Q: The target is methylamine utilization protein from Alphaproteobacteria.

Target sequence: MCIAIVSGLIAGSAWAAGPYAISQKNREFQPGQIAINRGEALRFVNDDGELLHHAYLASPTFQFDSGDQKPGSSFTVAFPTSGTFTVRCAIHPKMKLLVKVN

Starting minibinder: DEKRVEEIMQEILRSLDSGNVTPKRLKEMIRELIELTEKSDPLTAFALREMLKIVEKYEIFDPKEIKFLGIQFKSFYESYQ

Predicted starting complex, target first:
Amino acid sequence: MCIAIVSGLIAGSAWAAGPYAISQKNREFQPGQIAINRGEALRFVNDDGELLHHAYLASPTFQFDSGDQKPGSSFTVAFPTSGTFTVRCAIHPKMKLLVKVN
Amino acid sequence: DEKRVEEIMQEILRSLDSGNVTPKRLKEMIRELIELTEKSDPLTAFALREMLKIVEKYEIFDPKEIKFLGIQFKSFYESYQ
Repeated sequence: MCIAIVSGLIAGSAWAAGPYAISQKNREFQPGQIAINRGEALRFVNDDGELLHHAYLASPTFQFDSGDQKPGSSFTVAFPTSGTFTVRCAIHPKMKLLVKVN
Repeated sequence: DEKRVEEIMQEILRSLDSGNVTPKRLKEMIRELIELTEKSDPLTAFALREMLKIVEKYEIFDPKEIKFLGIQFKSFYESYQ
């Protein structure tokens, strides 16, 4: 990153705002919690060598299901609604990600 | 019954490690786990239903499929515990 003060103040974070990456590794979401704004997206990347993962969200206002995520695959989803959401893995019961959407 | 659940979990792990298991037998064991957990541990029961769907794709196991399933079930079990 070229951290020219002008670039970083005006464009850096907004133009670097693509999907925010969430690594699925060691049977964890990494990071384990994240804050984003309405309409922003998360990109789940299965970085867990030989394991399937399966990111899903079951909530009253917003829901998604990635299906089986093979090693090395990615799945991107936008969060259109404000709130606090717990994304889980359908295969690994204790694997969770807290998403705060402003 | 936590003791019965643990017994079945260990039998699945052992049978996949040894390769001495059929898809029919594995599905039977997973279904019993679902029945034992669905009221008390719904997240585990949900995961077991997903594992059952994976196993249902196979009519006969070859060694690579057994190894793959052993890796997935061990990973599930470690997350469960």

A: All structures and binding effects here are predictions from modelled interfaces, not measurements.

Q: Is there any binding benefit from E50N as the first step?

A: Yes, a predicted benefit. Binder Glu50, on helix 3, hydrogen-bonds to target His54 but sits near the negatively charged target Asp68. Neutral Asn50 gives up that bond and still rests against target Ala90, so relief of repulsion probably outweighs the lost bond. The mutation enters the parent sequence.

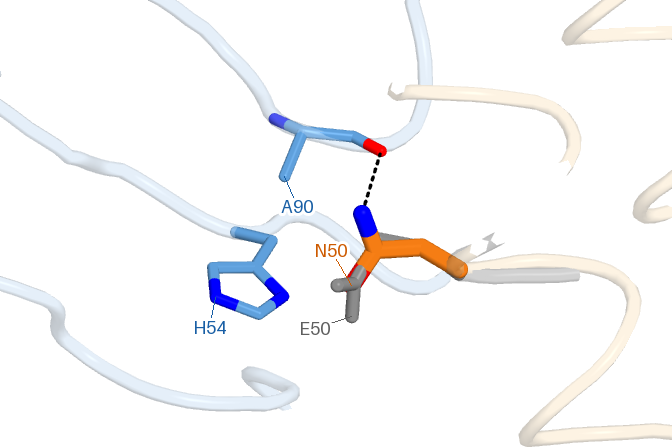
E50N near target His54 and Ala90, with the old side chain gray, the new one orange and target residues blue. Throughout, dashed lines are the polar contacts of just the one model drawn; a bond that most other predictions lack is treated as absent in the text.

Q: Is binding lost with N50F+S75G+F76H?

A: Yes, predicted binding declines sharply. Binder Phe50 meets target His54 and Ala90, and binder His76 bonds to the backbone of target Ile91. However, glycine removes binder Ser75's hydrogen bond to target His92, and binder Ser79 loses its bond to target Lys94. Glycine may also loosen helix 4, but no single mutation can be blamed.

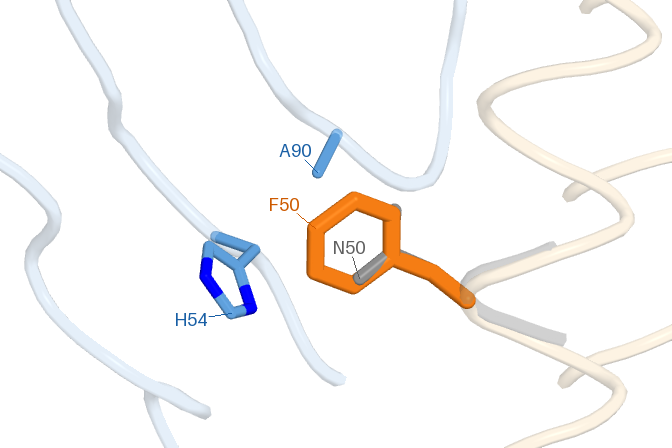
N50F beside target His54 and Ala90.

Q: Does L43D+I71Y+E78D cost us anything in binding?

A: Yes, a large loss is predicted. Binder Asp43 forms a salt bridge with target Arg88, but the shorter binder Asp78 loses the one with target Arg27. Binder Tyr71 still contacts target Glu50, whose backbone bond with binder Gln72 disappears. A new charge pair apparently cannot offset the combined disruption.

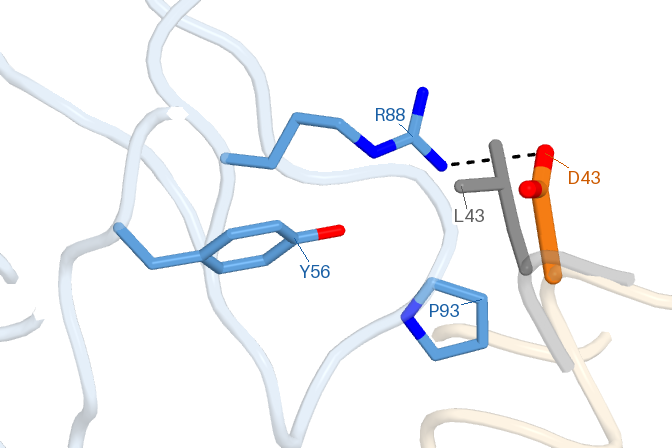
L43D with target Tyr56, Arg88 and Pro93.

Q: Does any benefit come from I71N+E78W+Y80E?

A: None. It's a major predicted liability. Binder Asn71 gains a hydrogen bond to target Glu50, but binder Trp78 cannot form the salt bridge to target Arg27. Bonds from binder positions 79 to 81 to target Lys94 vanish, as does binder Gln72's to target Glu50, suggesting that helix 4 loses much of its hold.

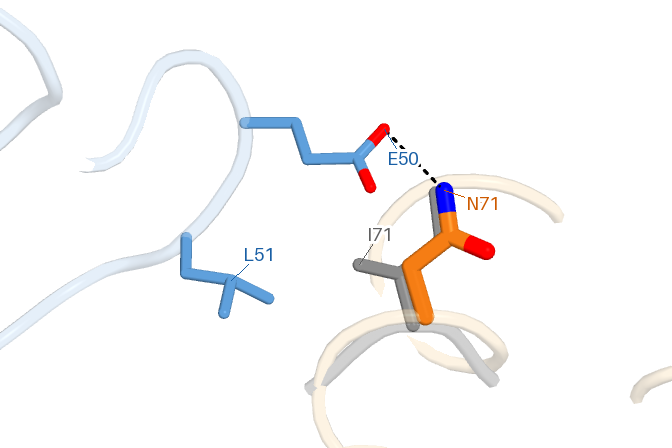
I71N next to target Glu50 and Leu51.

Q: Do we lose binding with F68K+I71V+Q72M?

A: Yes, expected binding falls steeply. In the parent sequence, binder Phe68 lies against target Leu52, binder Ile71 meets target Glu50, and binder Gln72 bonds to the backbone of both. Methionine's side chain cannot replace those bonds, which may matter, but the variant cannot be placed reliably, so its contacts are unknown.

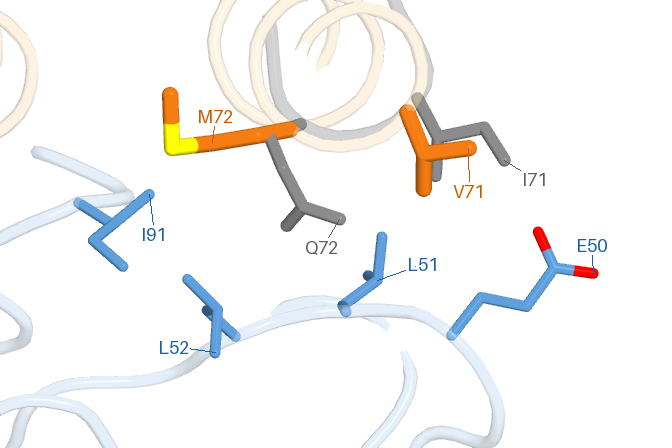
Q72M and I71V with target Glu50, Leu51, Leu52 and Ile91.

Q: Does I71V alone cost anything?

A: No cost; predicted binding holds. The smaller binder Val71 only grazes target Glu50 and Leu51, so isoleucine's fuller contact seems dispensable. This points to F68K, Q72M or the combination as the previous step's problem. The parent sequence stays unchanged.

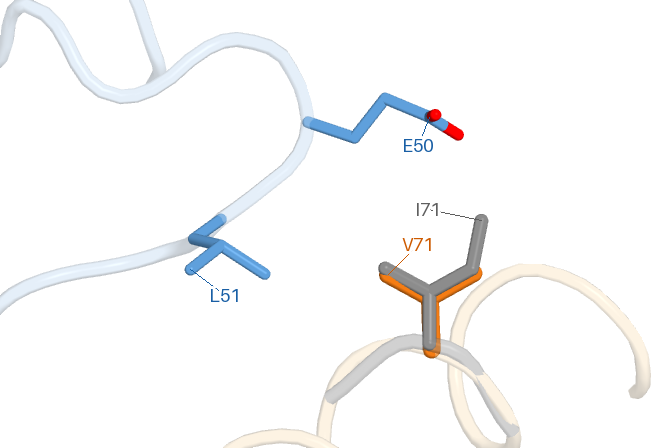
I71V near target Glu50 and Leu51.

Q: Any binding benefit from D17E+I71V+S79D?

A: Yes, a computed gain, and all three mutations carry forward. Binder Asp79 keeps serine's contacts with target His92 and the Lys94 backbone, while adding packing and a bond from its own backbone to that lysine. A negative charge plausibly suits this spot. Binder position 17 has no stable target contact and I71V alone is neutral, so S79D is the likeliest contributor, though it is not isolated.

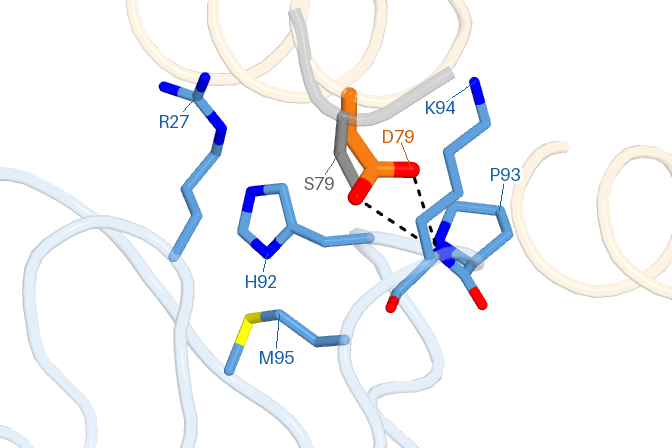
S79D among target Arg27, His92, Pro93, Lys94 and Met95.

Q: Is binding lost with R4K?

A: No, it's predicted to be preserved. The swap keeps a positive charge on binder helix 1, and neither residue engages the target consistently. It is not adopted.

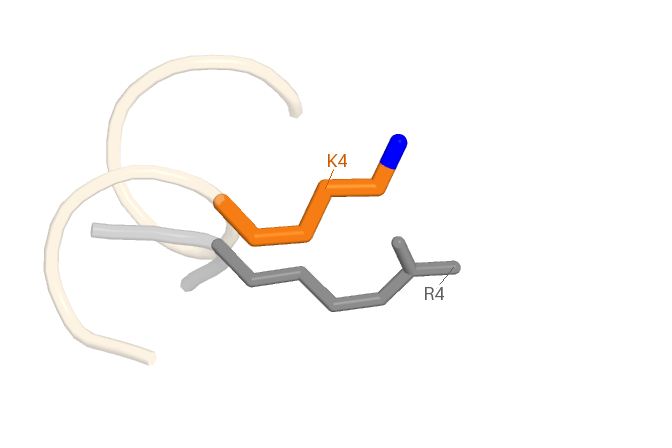
R4K, with no target residue close enough to draw.

Q: Is there a binding cost to K57I?

A: Yes, modelled binding weakens. Binder Lys57, on helix 3, forms a salt bridge with target Asp68, whereas isoleucine finds no lasting partner. Binder Gln72 also loses its bond to target Glu50. As in the first step, the charge facing target Asp68 appears to matter.

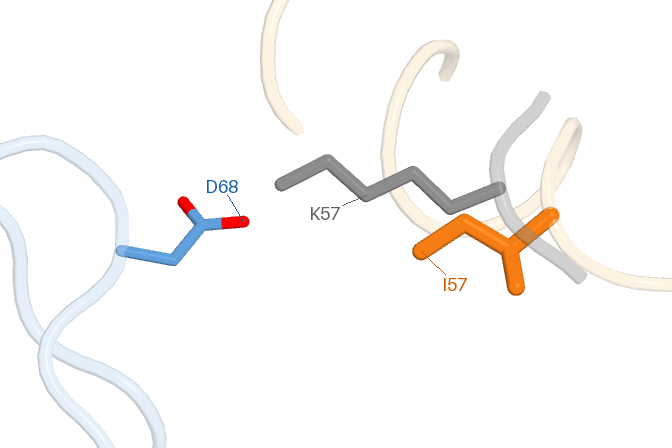
K57I opposite target Asp68.

Q: Does binding benefit from N50W+I54H+S75E?

A: No, it's a severe liability in the prediction. In the parent sequence, binder Asn50 lightly brushes target His54 and Ala90, binder Ile54 contacts target Leu52, and binder Ser75 bonds to target His92. Added bulk and polarity may not fit there, but no dependable arrangement emerges to show the cause.

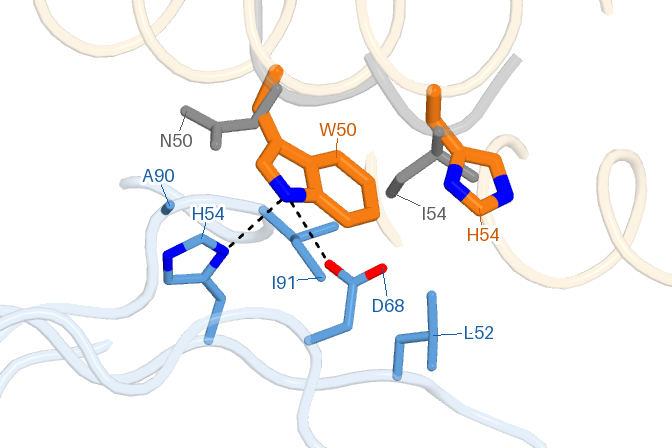
N50W and I54H with target Leu52, His54, Asp68, Ala90 and Ile91.

Q: Does binding drop with A47S?

A: No, computed binding is about the same. Like alanine, binder Ser47 nestles against target Ile91 and Pro93, and it adds a hydrogen bond to the backbone of target Ala90. That bond may only repay the cost of taking a hydroxyl out of water. The parent sequence keeps Ala47.

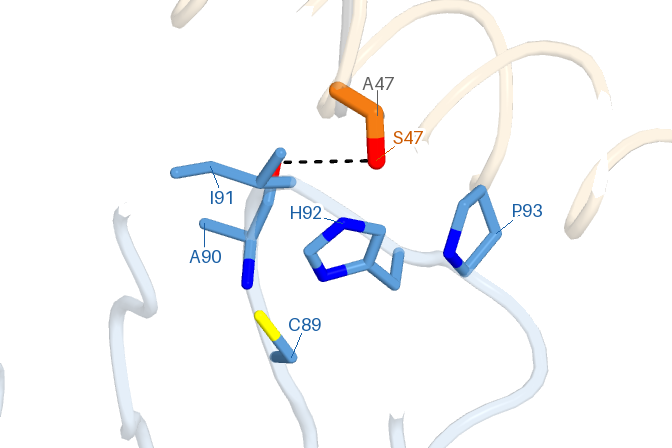
A47S beside target Ala90, Ile91 and Pro93.

Q: Does Q81E cost us any binding?

A: No, binding is expected to hold. The binder's terminal Gln81 only skims target Lys94, while Glu81 bonds to it through its own backbone. Such a bond needs no particular side chain and may be worth little at a flexible chain end. The mutation is left out.

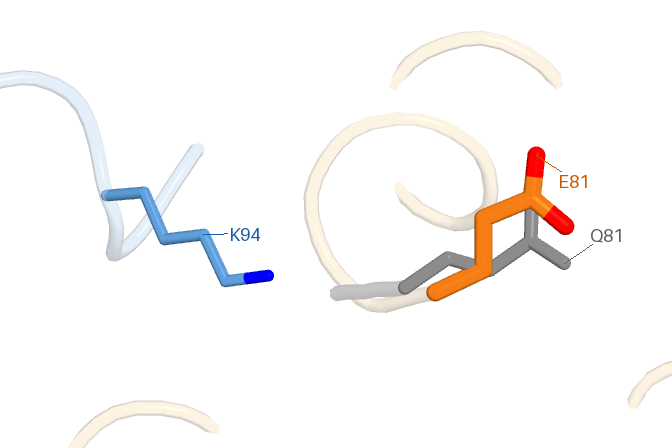
Q81E near target Lys94.

Q: Is there any benefit from E65V?

A: Yes, predicted binding improves, and Val65 joins the parent sequence. Neither glutamate nor valine at this position on binder helix 4 makes a persistent target contact, so the contacts do not explain the gain.

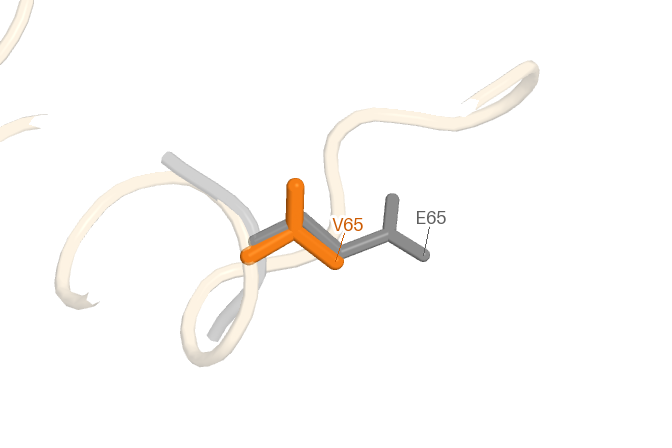
E65V, with no target residue near enough to show.

Q: Is any binding lost with F46H?

A: No, modelled binding is maintained. Binder His46 lies against target Tyr56 and Ala90 as phenylalanine does, suggesting either ring serves. Binder Asn50 gains hydrogen bonds to target His54 and Asp68, and binder Ile54 reaches that aspartate, without a net advantage. Binder Phe46 stays.

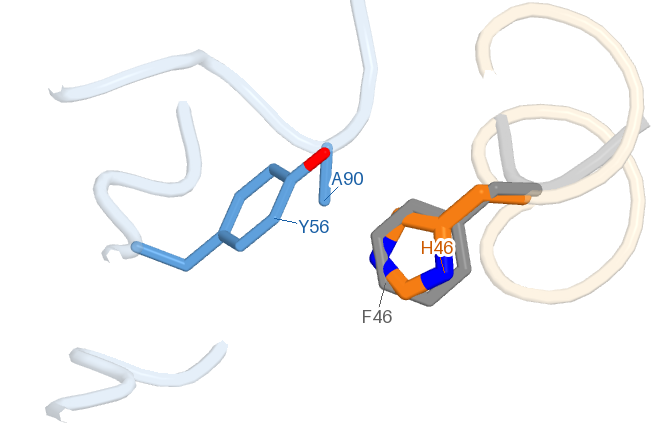
F46H against target Tyr56 and Ala90.

Q: Does V5F+N20D+A47Q cost anything in binding?

A: Yes, the predicted loss is large. Binder positions 5 and 20 make no regular target contact. Binder Gln47 bonds to the backbone of target Cys89 but gives up alanine's contact with target Ile91. Despite some new contacts elsewhere, binder Leu43 leaves target Arg88, and the backbones of binder Asp79 and Tyr80 lose their bonds to target Lys94. Glutamine may be too long where alanine and serine fit, though the other mutations could contribute.

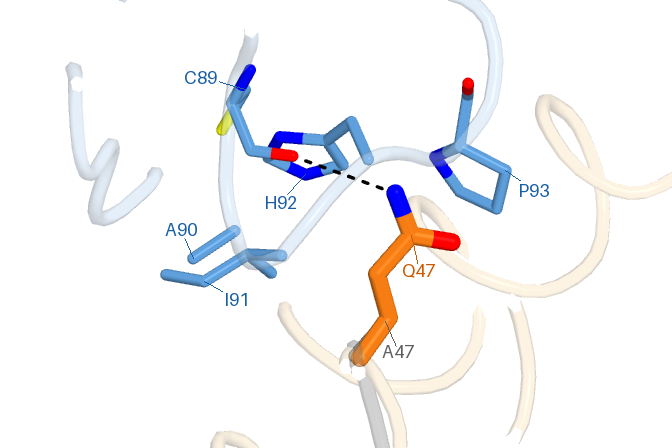
A47Q with target Cys89, Ala90, Ile91 and Pro93.

Q: Any binding benefit from M51H?

A: None. It's a predicted liability. Binder His51, on helix 3, presses more closely on target Ile91 than methionine does, but binder Ile54 loses contact with that residue, and binder Gln72 loses its bond to target Glu50. The rigid, polar ring seems to unsettle its neighbors at this hydrophobic patch.

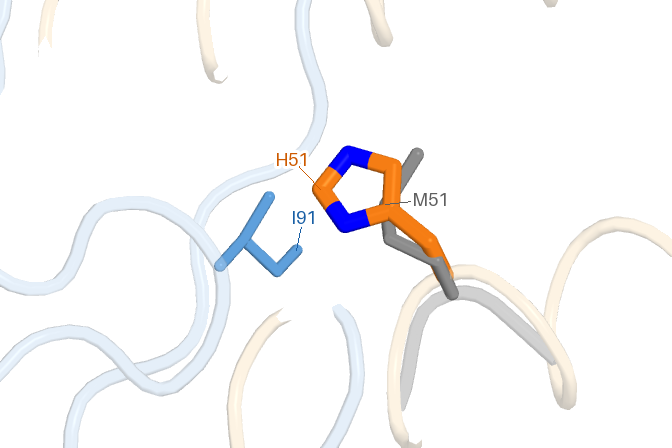
M51H beside target Ile91.

Q: Which design is best overall?

A: The one carrying D17E+E50N+E65V+I71V+S79D. It is predicted to bind far better than the start, with a confidently modelled interface.

Final sequence: DEKRVEEIMQEILRSLESGNVTPKRLKEMIRELIELTEKSDPLTAFALRNMLKIVEKYEIFDPKVIKFLGVQFKSFYEDYQ

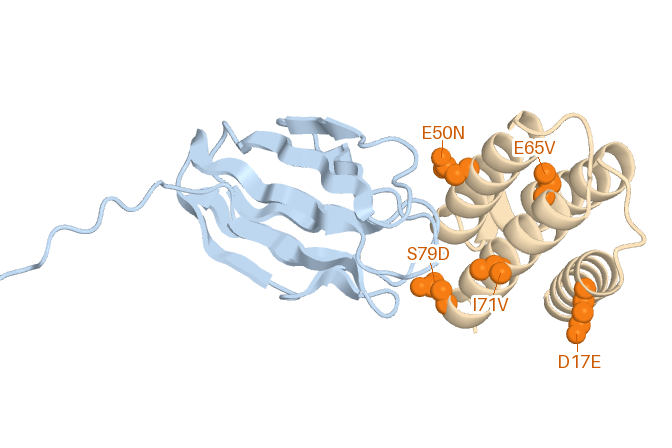
The final complex, with the target pale blue, the binder pale orange and side chains that differ from the start as orange spheres.

Q: What does this target want from a binder?

A: The predictions favor an interface carried by binder helices 3 and 4, with nonpolar packing supported by well-placed polar groups. On helix 3, they favor a ring at position 46 against target Tyr56, a small residue at 47 against target Ile91 and Pro93, and neutral Asn50 with positive Lys57 near target Asp68. The best design also keeps binder Leu43 against target Arg88, binder Ile54 and Phe68 against target Leu52, and binder Phe76 against target Pro93.

On helix 4, they favor binder Gln72 bonding to the backbone of target Glu50 and Leu52, binder Ser75 to target His92, binder Glu78 to target Arg27, and binder Asp79 to target Lys94, although this evidence comes from combined mutations. Binder Val65 is favored for unexplained reasons.

The predictions argue against an acid facing target Asp68, removing binder Lys57, histidine at binder position 51 and, less certainly, bulky residues at binder positions 47 and 50. They also disfavor buying one new contact at the expense of helix 4's existing bonds.